User: The target is the PemK-like protein: MTIQNKQILKASKNFEKVHSTFKNNNKFRFLPNWLEKESNLFLSETQNTSKSYNVLKRGSLIFVDFGINIGSELSNRHWAVVLNKNDSPKSRNLTVLPISSKEKKFSVMIDEVIQQKSKRFLLPILDKIGFDYFPIIHYALTEITPFDLGSAEEIYQEFLIQYGDAYNSESAKEIYDNGAGMEKVENTNRKLKDLVNHYQRFNKISYAKCDQIKTISKDRIIYINELDPCGKIKVSDETLDRIDEKLKELYLKN

The starting minibinder is: MDFEELFAKFFAALRRFMDNPTEDNKEELMEVFEELFKKFGLDNPDFIDSFKAVLEFLKSSTEDDQ

Predicted structure:
Amino acid sequence: MTIQNKQILKASKNFEKVHSTFKNNNKFRFLPNWLEKESNLFLSETQNTSKSYNVLKRGSLIFVDFGINIGSELSNRHWAVVLNKNDSPKSRNLTVLPISSKEKKFSVMIDEVIQQKSKRFLLPILDKIGFDYFPIIHYALTEITPFDLGSAEEIYQEFLIQYGDAYNSESAKEIYDNGAGMEKVENTNRKLKDLVNHYQRFNKISYAKCDQIKTISKDRIIYINELDPCGKIKVSDETLDRIDEKLKELYLKN
Amino acid sequence: MDFEELFAKFFAALRRFMDNPTEDNKEELMEVFEELFKKFGLDNPDFIDSFKAVLEFLKSSTEDDQ
Repeated sequence: MTIQNKQILKASKNFEKVHSTFKNNNKFRFLPNWLEKESNLFLSETQNTSKSYNVLKRGSLIFVDFGINIGSELSNRHWAVVLNKNDSPKSRNLTVLPISSKEKKFSVMIDEVIQQKSKRFLLPILDKIGFDYFPIIHYALTEITPFDLGSAEEIYQEFLIQYGDAYNSESAKEIYDNGAGMEKVENTNRKLKDLVNHYQRFNKISYAKCDQIKTISKDRIIYINELDPCGKIKVSDETLDRIDEKLKELYLKN
Repeated sequence: MDFEELFAKFFAALRRFMDNPTEDNKEELMEVFEELFKKFGLDNPDFIDSFKAVLEFLKSSTEDDQ
């Protein structure tokens, strides 16, 4: 066993002791989860994975796993405000301001509760449930027996215009016969429920911590699923102006 | 109600809720959703409750609307 292998084993024993001693601590109770995630991220770096990242705009809100860090450095999962003016798919890093529910010196209040901001982005995702059903209705109308859509006629025509060219009657017949459309609805609903469970927790007035500016890897960003509006939700321009003023106060000569 | 007509009714109720997420439109959508699920034999109370929770979260209140 090399000296470096003994150092890794000793660190593992220290982590175990810290976690077992402080199981109820708000930071160290999550140490095993973070260590496993961090180790997997390091392994991914050795595997020549994709180098394309989402592009985030200044003022975007992202949910970040800051991990378990030293002393009073920020740890755990927090929302954060993106500060970068120019981001690209090739850039791995972002500079951000973490968000907290506690008002502190040099904090800037976020213009709206994150829970409320999320509703405007999650509501349109219900359209995907309508899309899941479109092949079934279209197949029935065109290949089985026409029926009166009644009040649904305008909505069907919208879907026909938007999705009709992508229609495949063999696939639609299979979905119709096997009820697979309900399975798609169940999957979409489960993804939406996971997002609701996530966003409903962020129902307090929040503050950007301008004295805790950080550069992070985009690999720390948590997306609940592919429907998650994380990174698309933004603070207002007025909030960004107040952040700019506070950052000038804290870090710049003028 | 015929299977196909029930899907068409679901489309309409879903669009009405998306356009105007009121309590009345939520209740209409839930009624159609539950009927549709019973018709398929996929009567899963946990799934029905889950969809209701999604709609309840997305529903606007009259105080929040303008």

All structures and binding effects here are predicted, not measured.

What does methionine in place of the binder's Phe51 do? The ring packs against the target's Ile129 and Asn189.

Expert: It is predicted to impair binding, so the starting design remains the running best. Methionine keeps Asn189 but loses Ile129, perhaps because a slim chain spans that gap less well than a ring.

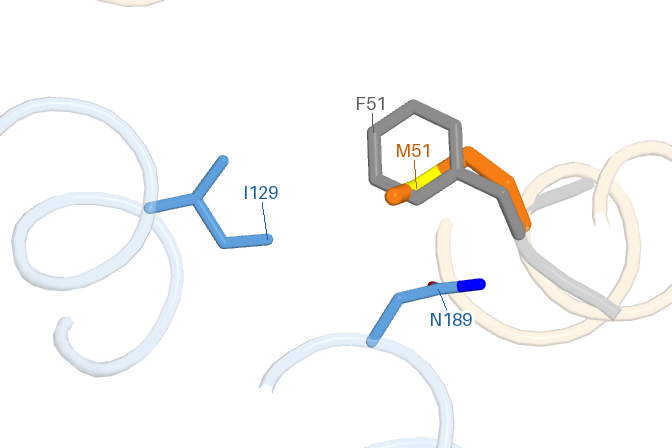
Methionine in place of Phe51 near Ile129 and Asn189, with the old side chain gray, the new one orange and target residues blue. Each close-up shows one of several predicted models, with close polar atoms joined by dashes; the text counts only contacts that most of the models share.

User: What about tyrosine in place of Phe11, which touches the target's Gly130, Tyr133, Phe134, Ile137 and Phe159?

Expert: Predicted affinity is higher, making this the running best. The binder shifts: tyrosine lies against the target's Gly130 and Phe131, while the binder's Phe7 and Phe10 reach Phe134. The benefit may come from this rearranged aromatic packing more than from the hydroxyl itself.

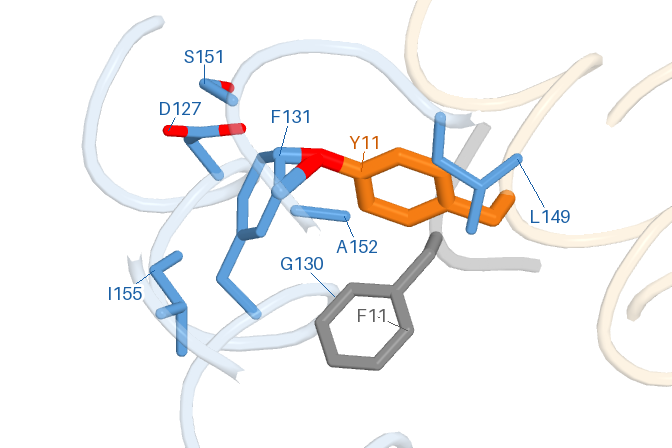
Tyrosine in place of Phe11, with the target's Gly130 and Phe131.

User: Next come leucine in place of Phe10, phenylalanine in place of Tyr11 and isoleucine in place of Val54. On the target, Phe10 touches Phe134, Tyr11 touches Gly130 and Phe131, and Val54 touches Leu192, Lys193 and Val196.

Expert: Together they are predicted to be neutral, and they are not kept. Leu10 has no stable contact, Phe11 retains Phe131, and Ile54 trades Val196 for Asn189. Gains and losses may cancel.

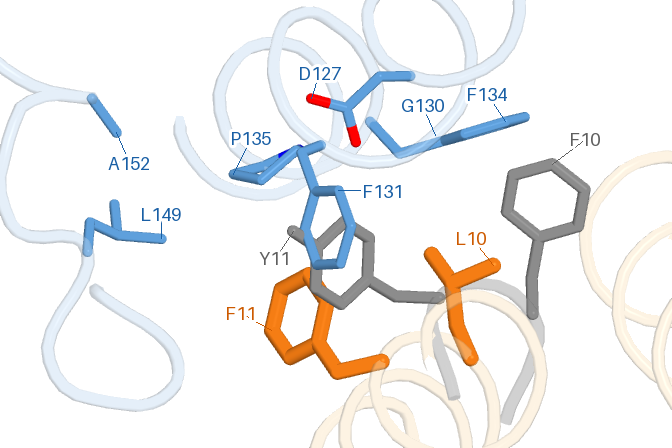
Phenylalanine in place of Tyr11 and leucine in place of Phe10, near the target's Phe131 and Phe134.

User: And asparagine in place of Glu4, glutamate in place of Ala8, histidine in place of Tyr11 and tyrosine in place of Arg15? Glu4 meets the target's Phe147, Ala8 has no regular partner, Tyr11 covers Gly130 and Phe131, and Arg15 grazes Phe131.

Expert: This design is less likely to bind, by the model, and is dropped. Tyr15 hydrogen-bonds to the target's Asp127, but His11 keeps only Phe131, and neither Asn4 nor Glu8 holds a contact. Lost packing may outweigh the new bond.

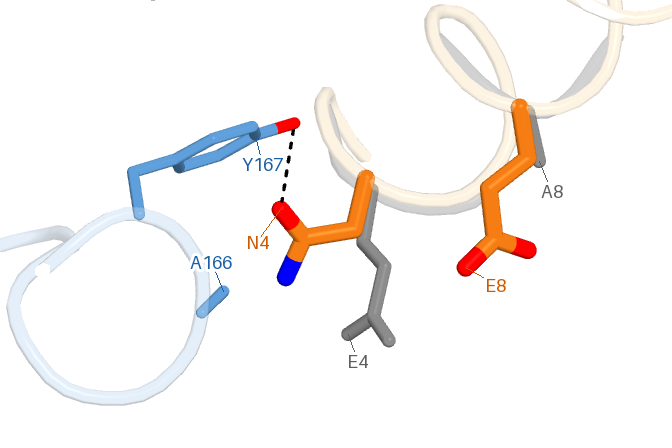
Asparagine in place of Glu4 and glutamate in place of Ala8 near the target's Ala166 and Tyr167, with the old binder overlaid on the new pose.

User: Consider histidine in place of Leu14, serine in place of Arg15, isoleucine in place of Leu58 and histidine in place of Lys59. Leu14 touches the target's Leu126, and Leu58 its Leu122, Leu123 and Leu126. Arg15 and Lys59 only brush Phe131 and Lys119, respectively.

Expert: Predicted affinity is far lower, so the running best stands. The model cannot place this binder reliably. Disturbing two leucines on the same hydrophobic patch is a plausible cause, though no substitution is isolated.

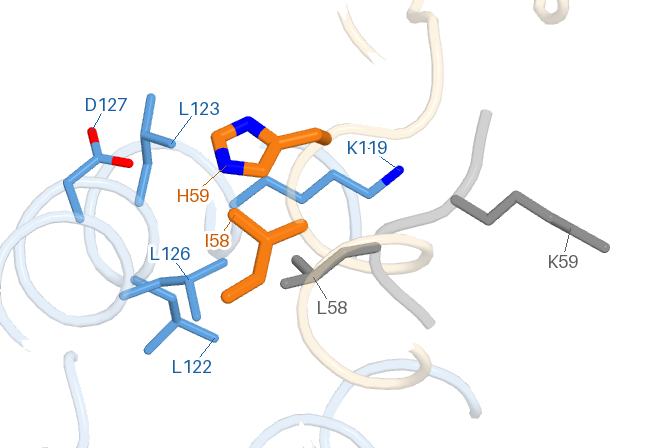
Isoleucine in place of Leu58 and histidine in place of Lys59, with the target's Lys119, Leu122, Leu123 and Leu126.

User: How does leucine in place of Tyr11 fare, given the ring's contacts with the target's Gly130 and Phe131?

Expert: It is predicted to be harmful, and tyrosine stays. Leucine swaps both partners for Phe134, which the binder's Phe10 and Leu36 no longer reach. A broad, flat side chain probably fits better beside the glycine.

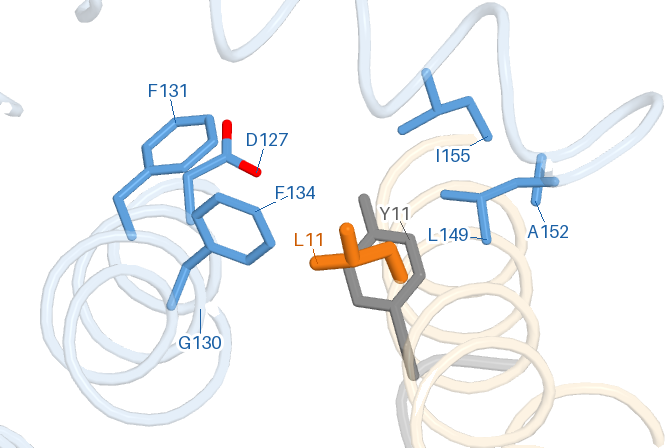
Leucine in place of Tyr11, near the target's Gly130, Phe131 and Phe134.

User: What of asparagine in place of Ser50, which only skims the target's Asn189 and Lys193?

Expert: The model makes this design more likely to bind, and it becomes the running best. Asparagine rests against Lys193, and the binder's Phe51 regains the target's Ile129, although some Phe134 packing goes. The longer side chain seems to reach the lysine while staying polar enough for its surroundings.

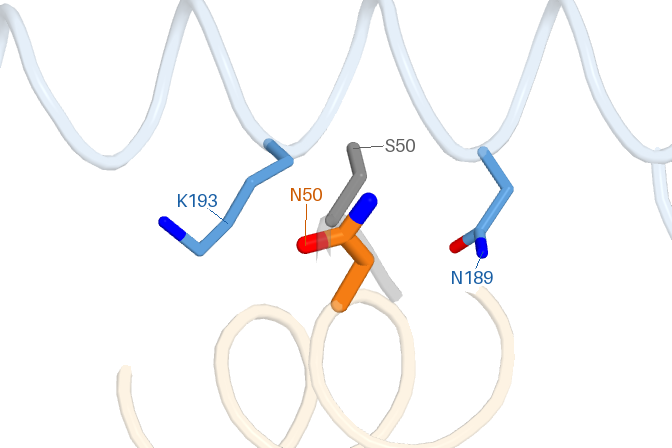
Asparagine in place of Ser50, with the target's Asn189 and Lys193.

User: Now take leucine in place of Phe33, methionine in place of Phe51 and threonine in place of Ala53. Phe33 has no lasting target contact, Phe51 touches Ile129 and Asn189, and Ala53 touches Lys193.

Expert: The combination is predicted to be deleterious and is discarded. Leu33 still has no partner, Thr53 keeps Lys193, and Met51 moves to Leu126. Methionine is a likely contributor, since it also lowers predicted affinity alone.

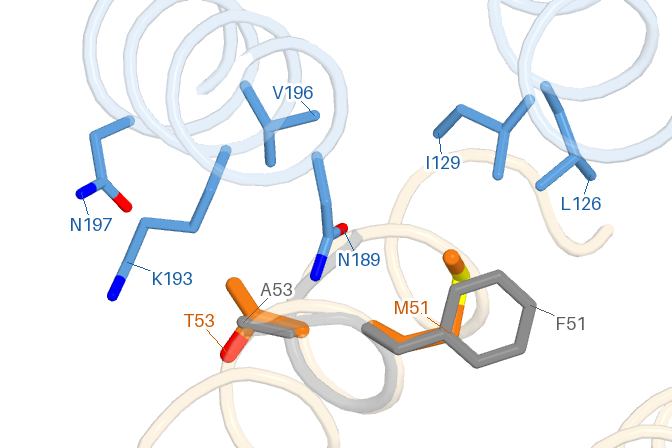
Methionine in place of Phe51 and threonine in place of Ala53, near the target's Leu126, Ile129, Asn189 and Lys193.

User: What happens with lysine in place of Phe3, phenylalanine in place of Leu14, glutamine in place of Phe37 and arginine in place of Leu42? Phe3 has no consistent contact, Leu14 meets the target's Leu126, and Phe37 and Leu42 meet its Met182.

Expert: These are predicted to improve binding, and all four enter the running best. In a shifted pose, Phe14 spreads across the target's Leu126, Asp127, Gly130 and Phe134. Gln37 hydrogen-bonds to Tyr133, Lys3 lies against Leu141, and Arg42 keeps Met182. The ring's wider coverage and the new bond may both help, but this design cannot separate them.

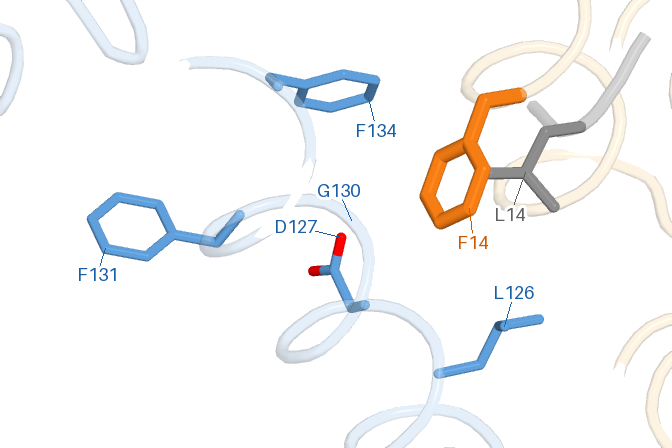
Phenylalanine in place of Leu14, with the target's Leu126, Asp127, Gly130 and Phe134.

User: How about leucine in place of Ala12, histidine in place of Arg15, tyrosine in place of Phe51 and leucine in place of Ala53? On the target, Ala12 touches Ile155, Arg15 forms a salt bridge with Asp127, Phe51 touches Leu126, and Ala53 touches Lys193.

Expert: By the model, this design is much less likely to bind, and it is set aside. The binder docks differently: Leu12 has no stable partner, His15 meets the target's Tyr167, Tyr51 touches Leu126, Ile129, Gly130 and Ile137, and Leu53 meets Val196. Losing the salt bridge and adding bulk at two alanine sites may spoil the earlier fit.

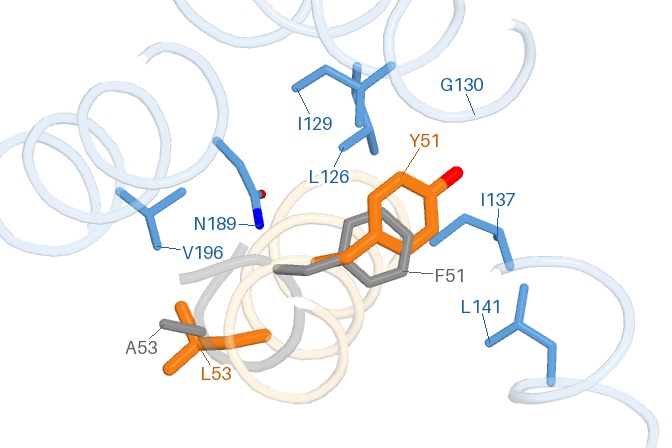
Tyrosine in place of Phe51 and leucine in place of Ala53, near the target's Leu126, Ile129, Ile137 and Val196.

User: Suppose we put valine in place of Glu4, leucine in place of Phe14, glutamate in place of Lys39 and phenylalanine in place of Lys59. Glu4 touches the target's Phe147, and Phe14 its Leu126, Asp127, Gly130 and Phe134. Lys39 has no regular contact, and Lys59 grazes Lys119.

Expert: The set is predicted to be very harmful, leaving the running best unchanged. The pose shifts and Val4 adds the target's Leu141, but Leu14 only brushes Leu123 and Asp127. Positions 39 and 59 gain nothing. The missing ring at 14 is a reasonable suspect.

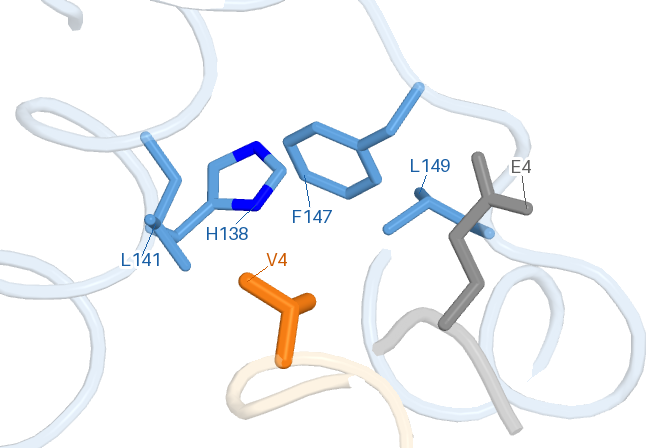
Valine in place of Glu4 near the target's Leu141 and Phe147, with the old binder overlaid on the new pose.

User: And isoleucine in place of Met18, methionine in place of Phe40 and isoleucine in place of Val54? Met18 touches the target's Leu123, Leu126 and Asp127; Phe40 its Ile137, Ala140 and Leu141; and Val54 its Leu192 and Lys193.

Expert: They are predicted to be beneficial and join the running best. Ile18 keeps the same partners, Met40 retains only Ile137, and Ile54 adds Leu126 and Asn189. Isoleucine's extra carbon may fill space between those target helices, though the same substitution belonged to a neutral set earlier, so its share is uncertain.

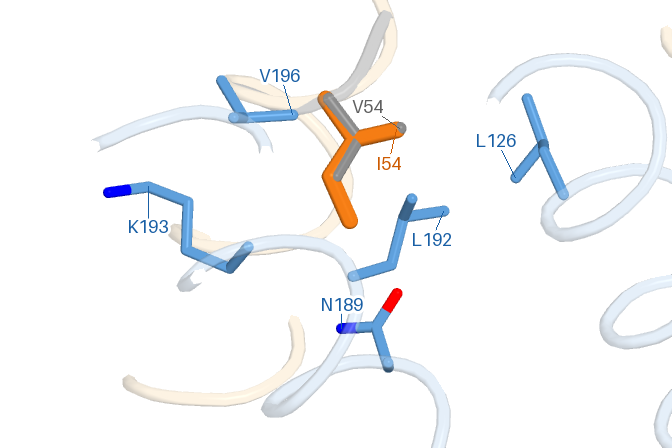
Isoleucine in place of Val54, with the target's Leu126, Asn189, Leu192 and Lys193.

User: What does isoleucine in place of Phe14 do alone? The ring covers the target's Leu126, Asp127, Gly130 and Phe134.

Expert: Predicted affinity falls, so phenylalanine stays. Isoleucine reaches only Leu126. This suggests that hydrophobicity is not enough: a ring can lie across the space that glycine leaves on the target helix.

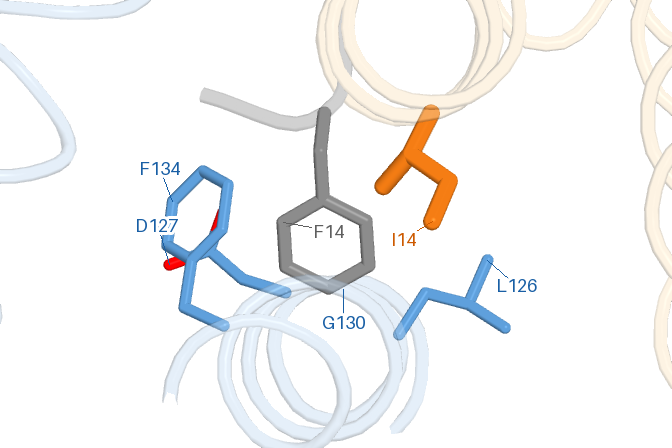
Isoleucine in place of Phe14, near the target's Leu126, Asp127, Gly130 and Phe134.

User: What about asparagine in place of Arg42, a loop residue that by now has no stable target contact?

Expert: It is predicted to be harmless but no help, and arginine remains. Asparagine only grazes the target's Tyr133, so this position probably contributes little in this pose.

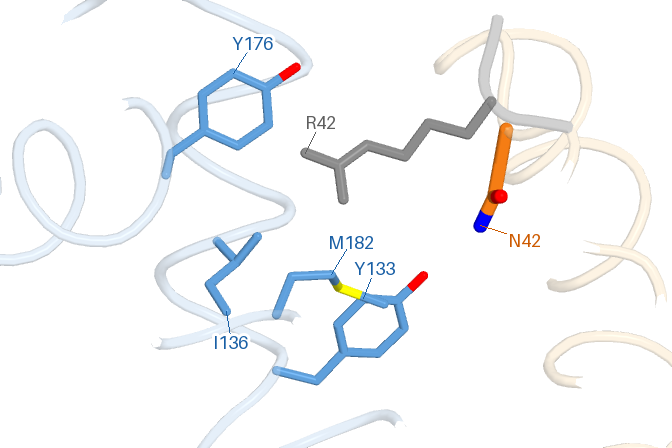
Asparagine in place of Arg42, near the target's Tyr133 and Met182.

User: And isoleucine in place of Ala8, which sits against the target's Ile155?

Expert: Predicted affinity is about the same, so alanine is retained. Isoleucine keeps Ile155 and adds Tyr156. The contacts do not explain why that brings no gain.

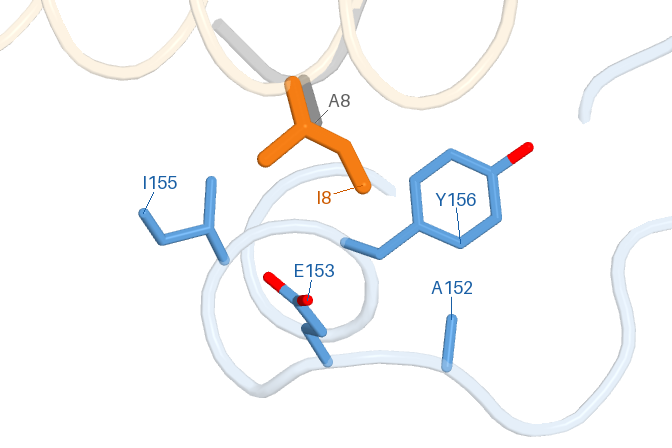
Isoleucine in place of Ala8, with the target's Ile155 and Tyr156.

User: What follows from leucine in place of Phe17, glutamine in place of Arg42, methionine in place of Asn50 and lysine in place of Leu58? Phe17 touches the target's Leu126, Arg42 has no steady partner, Asn50 touches Lys193, and Leu58 touches Lys119, Leu122, Leu123 and Leu126.

Expert: This design is predicted to impair binding severely and is not kept. No trustworthy pose emerges. Lys58 would put a positive charge among target leucines and beside Lys119, a plausible cause, although the other substitutions may contribute.

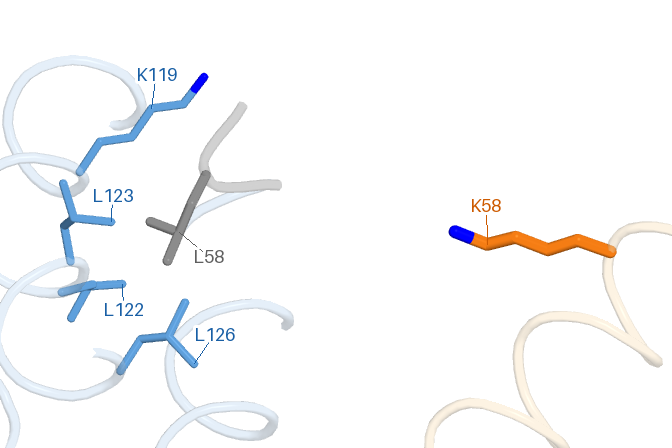
Lysine in place of Leu58, overlaid on the earlier design's pose, near the target's Lys119, Leu122, Leu123 and Leu126.

User: Which design is best overall?

Expert: It carries Lys3, Tyr11, Phe14, Ile18, Gln37, Met40, Arg42, Asn50 and Ile54. Its predicted affinity is far higher than the starting design's, and its interface is modelled with confidence.

Its sequence is: MDKEELFAKFYAAFRRFIDNPTEDNKEELMEVFEELQKKMGRDNPDFIDNFKAILEFLKSSTEDDQ

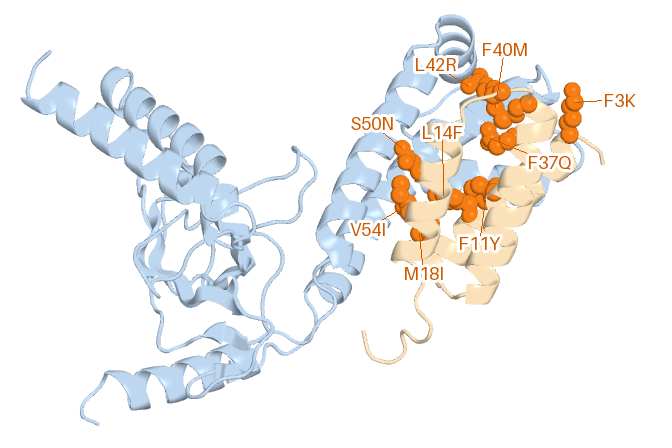
The whole final complex, with the target pale blue, the binder pale orange and side chains that differ from the start as orange spheres.

User: What does this target want from a binder?

Expert: The predictions favor a broad hydrophobic face. On the binder's first helix, that means aromatic rings at 7, 10, 11 and 14 around the target's Phe134, with the clearest evidence for Tyr11 and Phe14. Phe17, Ile18, Phe51, Ile54 and Leu58 converge on the target's Leu126, while Phe47 and Phe57 extend the packing toward its Val185 and Val196.

Polar residues suit specific partners: Arg15 pairs with the target's Asp127, Gln37 hydrogen-bonds to Tyr133, and Asn50 rests against Lys193. Binder positions 8 and 42 appear tolerant.

The predictions argue against trading the rings at 11, 14 or 51 for aliphatic chains. Less certainly, since these changes come only in groups, they disfavor polar or charged residues on the leucine patch and bulky replacements for Ala12 and Ala53.